Designing a nanobody against the chaperone NapD

A binder at this site on NapD, a chaperone from Paracoccaceae, faced a mixed chemical problem. A helix offered charged, polar and hydrophobic side chains, while the neighbouring strands offered nonpolar surface and backbone hydrogen-bonding groups. Each called for a different kind of partner. All structures and binding outcomes here came from prediction, and none was measured.

Target sequence: MTDELHIASFALRCDPAQTGDLLAALRALPGVTIGTEDAASGKAVVVMEAPDDRTITRTLAEIQLMPGVVNAALVYQHILNTDELTTTEGSPT

Starting nanobody: QVQLQESGGGLVQPGGSLRLSCAASGSISSDAIMGWYRQPPGKQREWVATINGSGYIDYADSVKGRFAISRDNAKNTVYLQMNDLKPEDTAVYYCNAFDRYDTSWGQGTQVTVSS

The two are predicted to dock like this:
Amino acid sequence: MTDELHIASFALRCDPAQTGDLLAALRALPGVTIGTEDAASGKAVVVMEAPDDRTITRTLAEIQLMPGVVNAALVYQHILNTDELTTTEGSPT
Amino acid sequence: QVQLQESGGGLVQPGGSLRLSCAASGSISSDAIMGWYRQPPGKQREWVATINGSGYIDYADSVKGRFAISRDNAKNTVYLQMNDLKPEDTAVYYCNAFDRYDTSWGQGTQVTVSS
């Protein structure tokens, strides 16, 4: 049972020769999307949504080990309660 | 920019124990995610264990139950207690920190498990 949504984003710096393969591998990860990318410069902003710390932790470890990842910086991190994401009947508008 | 320095590696018999330490110099944010990775001979670096800023801990399946990660926030130090060591645990062990500035890696410490 999950009652949280974990959101994290990272600015990645990548070896330009490997950026295409890296971006494809990143898009294949559950809950991972590419916010912006510049393959020529090897830069991308990655957004990750996960139900728990376990999923975030293992996905981060996997990304850090991907061929072509040179560096990363945590841009944004937030945890939302799942009730905050859904509107029930009677919510103000 | 954080600099990481590992220590505590060495040669040990199968079934033995070692405790690795990773001392950070400079500032680490309270949100920093710290971990241990290892590179066995002739293989790619692989994840071992992670502890995040809130104290959440996770392990690779191959070491769960034998290794224990811990963190002393006041000292900016992370530890890896390794018990029941096996020849397959032979590797260079790297400390990692991931925060708002960048990822940081230590230089590595050699662990060799051999009879």
């Amino acid at each position: 049972m999950t009652d949280e949504l974990h959101i994290a984003s990272f600015a990645l710096r990548c070896d330009p020769a490997q950026t295409g393969d890296l971006l494809a591998a990143l898009r294949a990860l559950p809950g991972v999307t590419i916010g912006t990318e510049d393959a020529a410069s090897g830069k991308a902003v990655v957004v990750m949504e996960a139900p728990d710390d376990r999923t975030i932790t293992r996905t981060l470890a996997e990304i850090q080990l991907m061929p072509g990842v040179v560096n990363a910086a945590l841009v944004y991190q937030h945890i939302l309660n799942t009730d905050e994401l859904t509107t029930t009947e009677g919510s103000p508008t | 920019q954080v600099q990481l320095q590992e220590s505590g590696g060495g040669l040990v018999q199968p079934g033995g124990s070692l405790r690795l330490s990773c001392a950070a110099s400079g500032s680490i944010s309270s949100d920093a995610i710290m971990g241990w990775y290892r590179q066995p001979p002739g293989k790619q670096r692989e994840w071992v264990a992670t502890i995040n800023g809130s104290g959440y801990i996770d392990y690779a399946d191959s070491v769960k139950g034998r290794f224990a990660i811990s963190r002393d926030n006041a000292k900016n130090t992370v530890y890896l207690q390794m018990n029941d060591l096996k020849p397959e645990d032979t590797a260079v062990y790297y400390c990692n920190a991931f925060d708002r500035y960048d990822t940081s890696w230590g230089q590595g410490t050699q662990v060799t498990v051999s009879s």

Numbering runs sequentially along each chain, without an antibody scheme. In the starting model, the binder's framework and CDR2 lay against the target helix spanning D53 to L65, and CDR3 ran along the strand from N71 to V75. Each variant was made from, and compared with, the best design so far, called the parent sequence. All mutations were in the binder.

1. My read on I33F+Y56F was a probable gain in predicted affinity. In CDR1, I33 had only grazed target L60, whereas F33 packed against I56, L60 and Q77, plausibly filling a largely hydrophobic gap. In CDR2, F56 stayed on target D53 and R54 but gave up T57 and a hydrogen bond to the R54 backbone. Neither mutation could be credited alone, and both were carried forward.

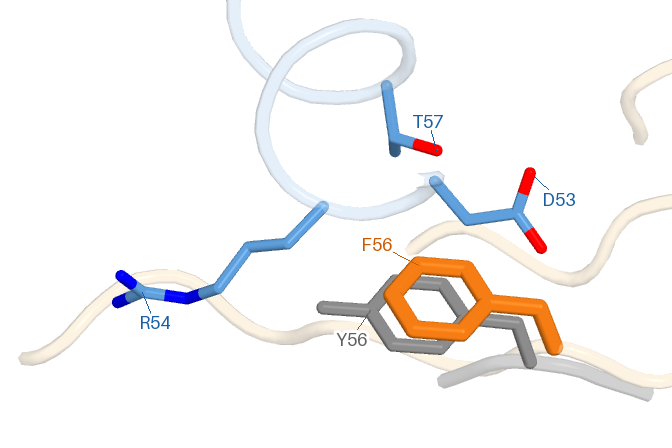
Y56F beside target D53, R54 and T57, with the old side chain gray, the new one orange and target residues blue. Dashes in these pictures mark polar contacts in a single prediction; the text counts only contacts that most of the models share.

2. Against the parent sequence, D58N+D99Y was predicted to bind far more weakly. No reliable pose emerged. Binder D58 had formed salt bridges with target R54 and R58, which neutral asparagine could not replace. That was a plausible cause, although D99 in CDR3, whose backbone had paired with target L74, changed too.

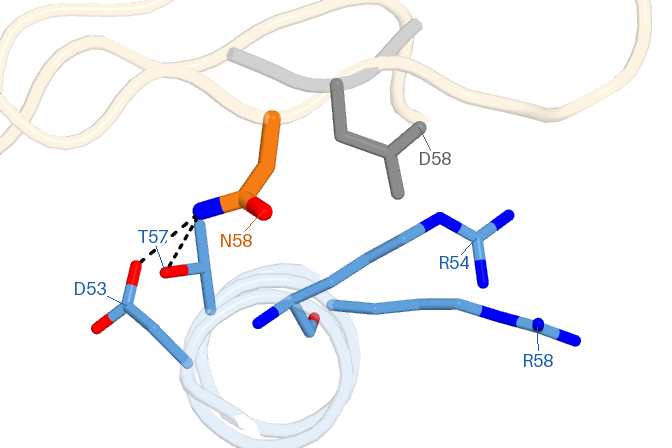
D58N with target D53, R54, T57 and R58.

3. In modelled binding, F33M+D99K made the binder far inferior to the parent. Flexible M33 kept target L60 but lost I56 and Q77. K99 preserved the backbone bond to L74, while binder T103 lost its own to target A72. Either mutation could have contributed.

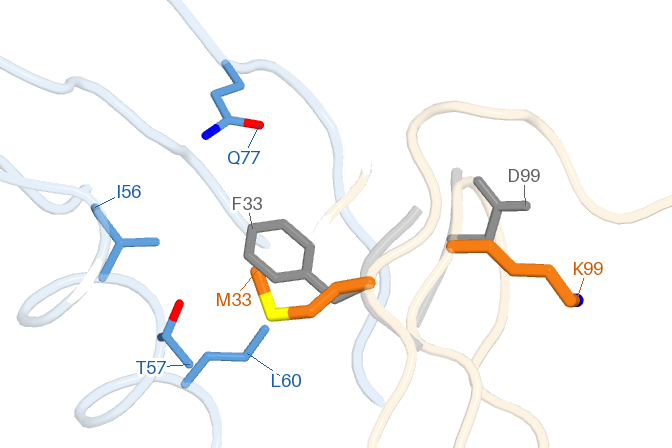
F33M+D99K, with target I56, T57, L60 and Q77.

4. As I saw it, F56Y+Y101F was a non-event for predicted binding. Y56 packed on target D53 and R54 as phenylalanine had, and either ring at CDR3 position 101 merely brushed A73. Neither hydroxyl seemed important, and the parent was retained.

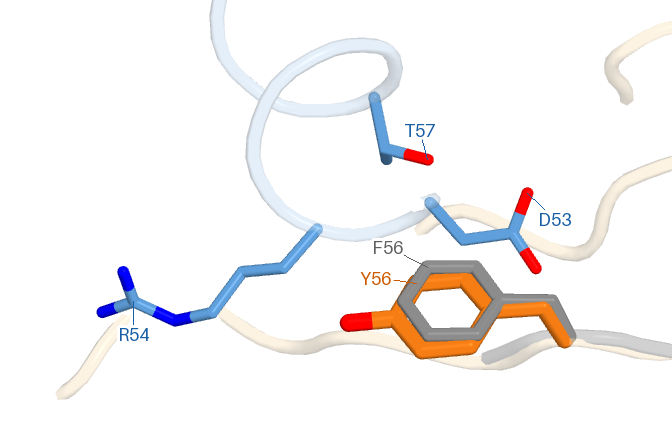
F56Y with target D53, R54 and T57.

5. I read Y59F+F98I as a likely gain in computed affinity. In CDR2, position 59 bonded to target R58 through its backbone, which needed no hydroxyl. In CDR3, I98 kept target F10, L60, A72 and A73, exchanging L74 for Q64. Binder D31 now reached L74 and F33 reached F10, so the smaller residue may have let CDR1 settle closer. The pair was carried forward.

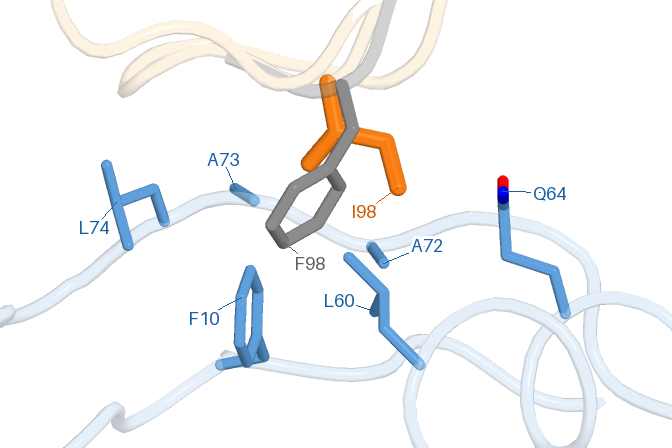
F98I among target F10, L60, Q64, A72, A73 and L74.

6. The F33M+R100K variant was expected to bind much more weakly than its parent. M33 again held only target L60, losing F10, I56 and Q77. In CDR3, R100 had packed on L74 and hydrogen-bonded to the V75 backbone, but the shorter lysine scarcely reached either. Binder I98 also lost target F10 and A72.

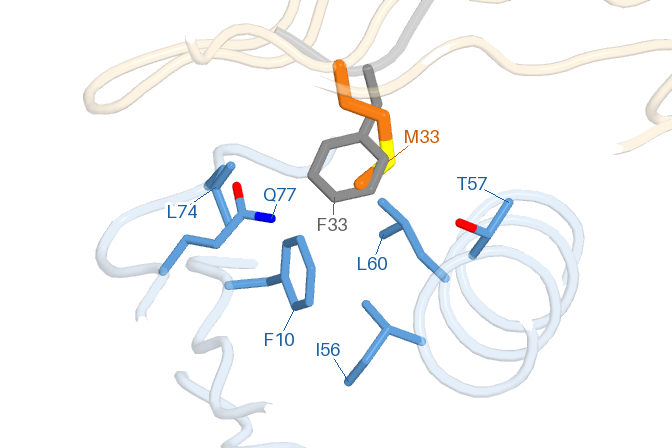
F33M with target F10, I56, T57, L60, L74 and Q77.

7. For binding the target, F33V+T103I was predicted to be far inferior, and it gave no dependable pose. Valine presumably could not span the patch that F33 had covered. T103, in CDR3, had made several hydrogen bonds with target N71 and A72, and isoleucine lacked the hydroxyl to keep them all.

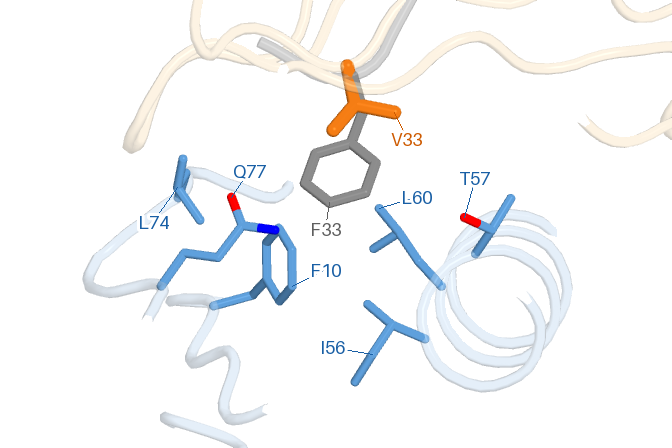
F33V, laid onto the parent's pose, with target F10, I56, T57, L60, L74 and Q77.

8. To my eye, T50S+F56S was a loss for predicted binding. In CDR2, T50 had packed on target T57, and F56 on D53 and R54. The serines made only glancing contact, suggesting that removing a methyl group and a ring left too little surface against the helix.

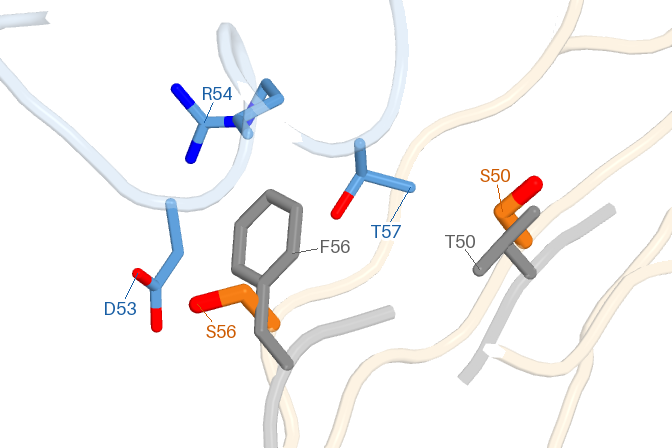
T50S+F56S with target D53, R54 and T57.

9. My reading of N96T+Y101P was a large loss in computed affinity. The amide of N96, in CDR3, had hydrogen-bonded to target Q64, which the shorter threonine hardly reached. Position 101 remained marginal to A73, though proline might also have distorted the loop.

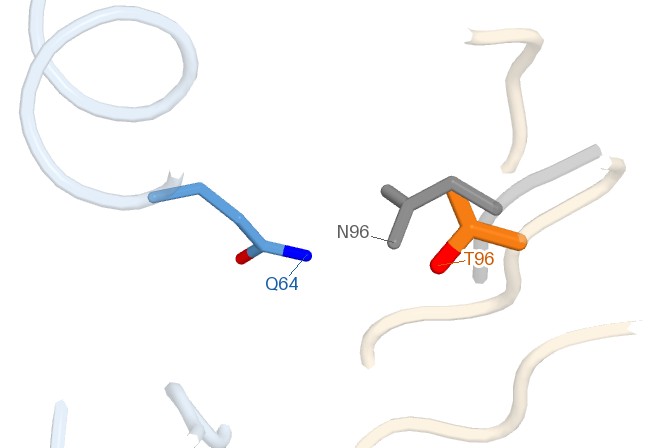
N96T beside target Q64.

10. Compared with the parent, F33L+Y101F was modelled as a far weaker binder. L33 packed on target T57 and L60 but left F10, I56 and Q77, and framework D61 lost its salt bridge to target R58. F101 still only brushed A73, so the missing ring at 33 was the likelier cause.

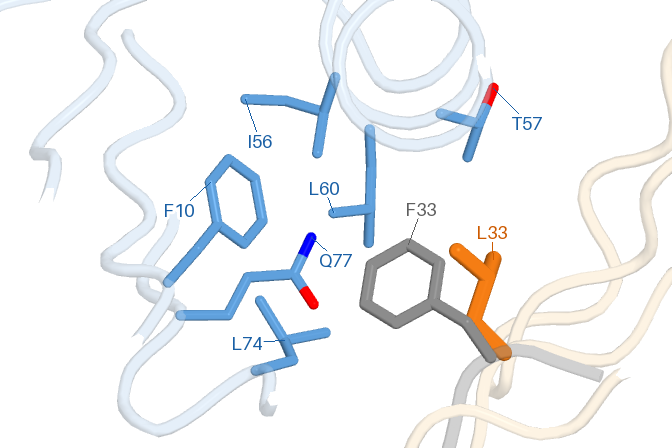
F33L with target F10, I56, T57, L60, L74 and Q77.

11. In predicted binding, F56W left the design far below its parent. Tryptophan kept target D53 and R54 and even added T57, so the contacts did not explain this result. The larger ring may simply have fitted poorly.

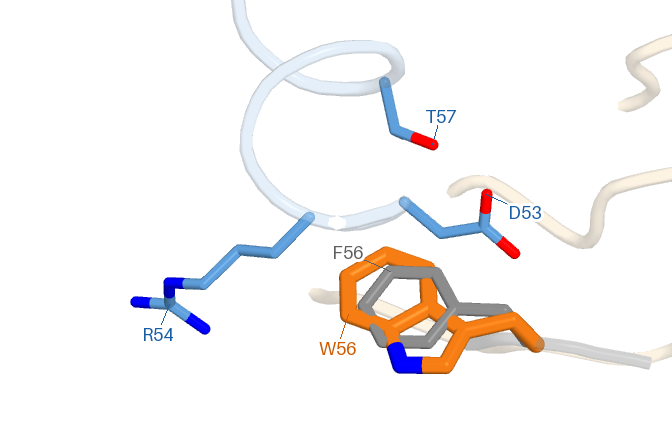
F56W with target D53, R54 and T57.

12. I took I98M+R100K as a loss for modelled binding. M98 gained target L74, but both it and binder F33 lost F10. K100 again lacked arginine's hydrogen bond to the V75 backbone. Both mutations were chemically conservative, yet each gave up a specific contact.

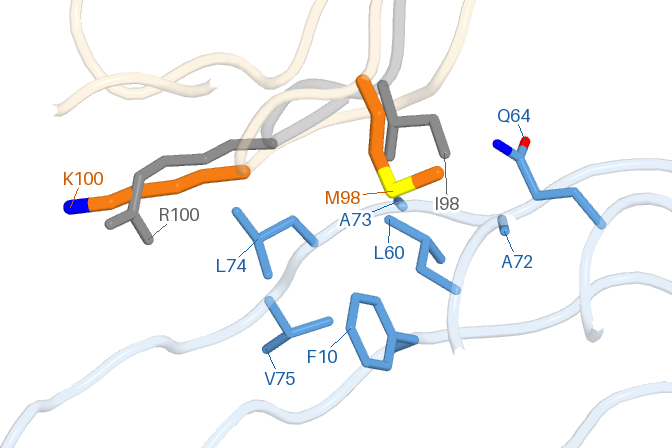
I98M+R100K with target F10, L60, Q64, A72, A73, L74 and V75.

13. My read on D102G was a probable gain in predicted affinity. This CDR3 aspartate had hydrogen-bonded to target N71, whereas glycine only skimmed N71, A72 and A73, and binder I98 lost A73. The contacts therefore offered no explanation. Glycine may have eased the loop's backbone or avoided the cost of desolvating a charge. It was carried forward.

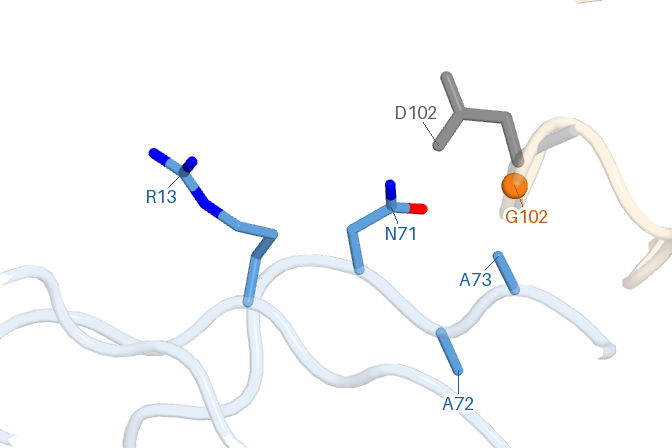
D102G with target R13, N71, A72 and A73.

14. Against this new parent, F33L+F56L was predicted to bind more weakly. L33 again lost target F10, I56 and Q77, while L56 kept D53 and R54. Binder N52 gained contacts with target D53 and T57, but T50's packing and D61's salt bridge disappeared, suggesting a shifted fit along the helix.

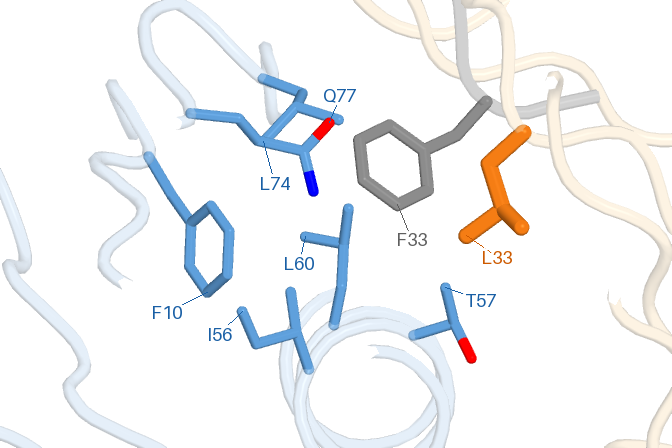
F33L with target F10, I56, T57, L60, L74 and Q77.

15. In computed binding, D58Q+N96T made the binder far inferior. Q58 packed on target R54 and T57 but formed no salt bridges, and T96 lost the hydrogen bond to Q64. Both polar anchors went together, so their shares could not be separated.

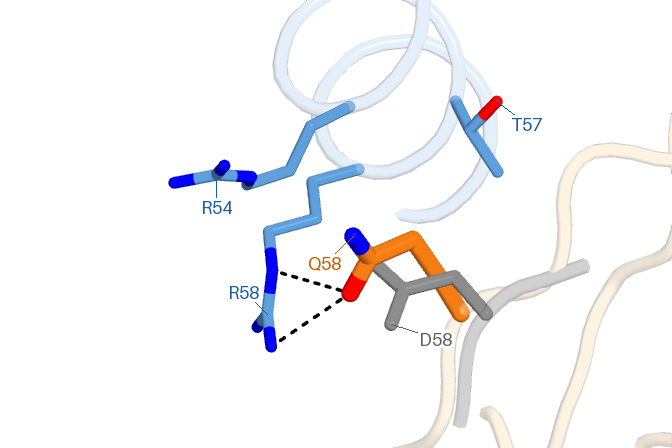
D58Q with target R54, T57 and R58.

16. As I saw it, F59M made no real difference to predicted binding. The bond to target R58 came from the binder's backbone and survived, which probably explained the tolerance. The parent kept F59.

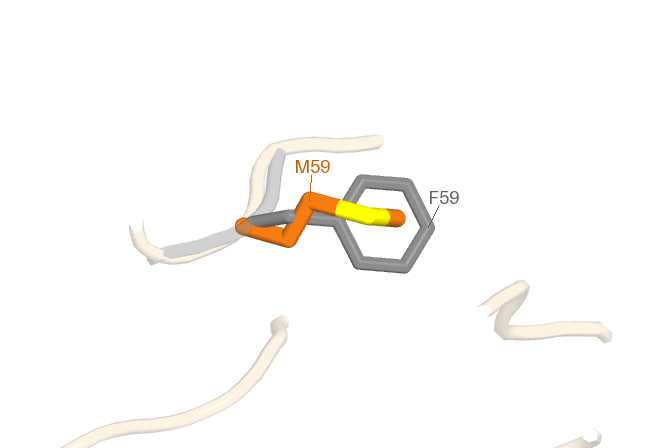
F59M, with no target residue close enough to be drawn.

17. I read D99Y+G102W as a likely loss in modelled affinity. Y99 kept the backbone bond to target L74, and W102 made little contact despite its size. Neighbouring T103 lost hydrogen bonds to target N71 and A72, so the added bulk may have disturbed CDR3's pairing with the strand.

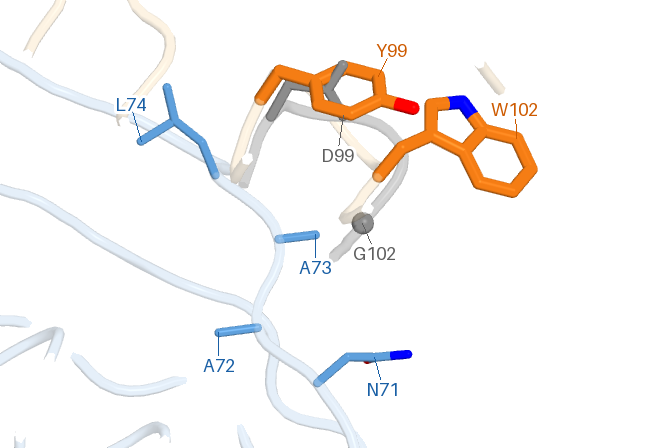
D99Y+G102W with target N71, A72, A73 and L74.

18. The S54A variant and the parent were expected to bind about equally. This CDR2 serine had only grazed target D53, so alanine gave up little, and binder N52 gained a hydrogen bond to D53. The mutation was not kept.

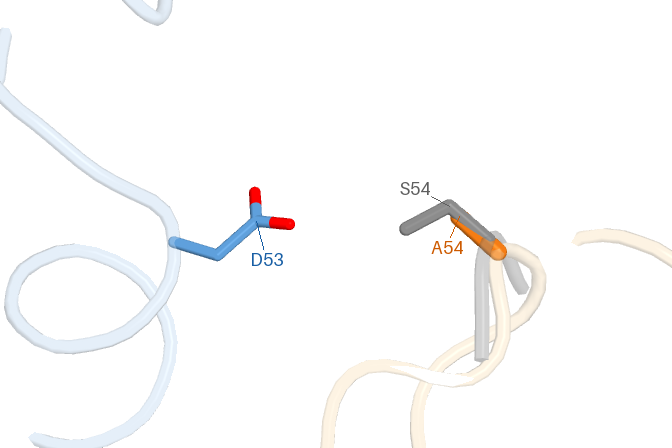
S54A near target D53.

19. In predicted binding, F33W put the binder on par with the parent. Tryptophan retained target F10, I56, L60 and Q77, added T57 and hydrogen-bonded to Q77, while binder D31 lost L74. The patch evidently accepted a larger ring without rewarding it, and F33 stayed.

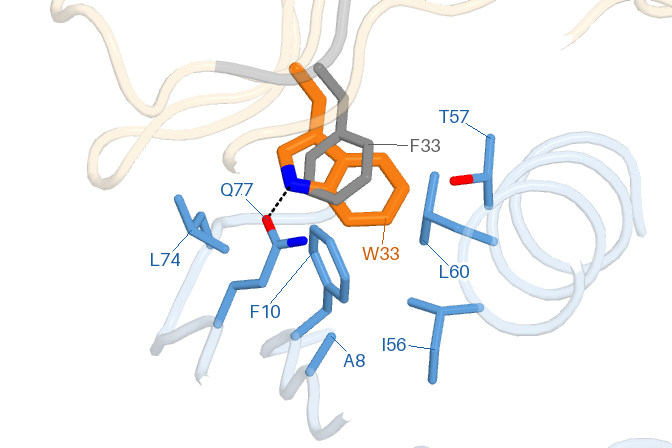
F33W with target A8, F10, I56, T57, L60, L74 and Q77.

The best design was variant 13, carrying I33F+Y56F+Y59F+F98I+D102G. It had a confidently modelled interface and was predicted to bind far better than the starting nanobody.

Final sequence: QVQLQESGGGLVQPGGSLRLSCAASGSISSDAFMGWYRQPPGKQREWVATINGSGFIDFADSVKGRFAISRDNAKNTVYLQMNDLKPEDTAVYYCNAIDRYGTSWGQGTQVTVSS

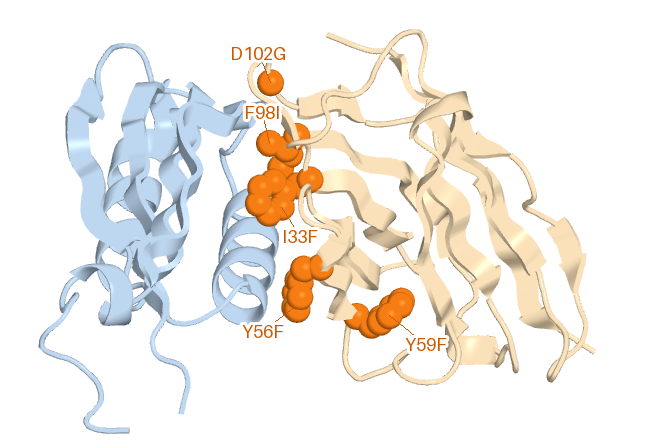
The final complex, with the target pale blue, the binder pale orange and side chains that differ from the start as orange spheres.

The predictions favored a hydrophobic centre over target F10 and L60, built from an aromatic residue at binder position 33, either F or W, and isoleucine at 98. Along the helix, they favored an acidic D58 facing target R54 and R58, an N96 amide for Q64, T50 against T57, and a single ring at 56. Framework Y37, R45, W47 and D61 also contacted this helix but were never varied. Along the strand, the preferred design paired D99 with target L74 and T103 with N71 and A72, kept arginine at 100, and had glycine at 102. Positions 54 and 59 tolerated the substitutions tried.

The predictions argued against tryptophan at 56 and against aliphatic replacements for F33, neutralizing D58, shortening the side chains at 50, 56, 96 or 100, or adding bulk near the strand pairing. Only the first of these was isolated, so the others remained inferences from paired mutations.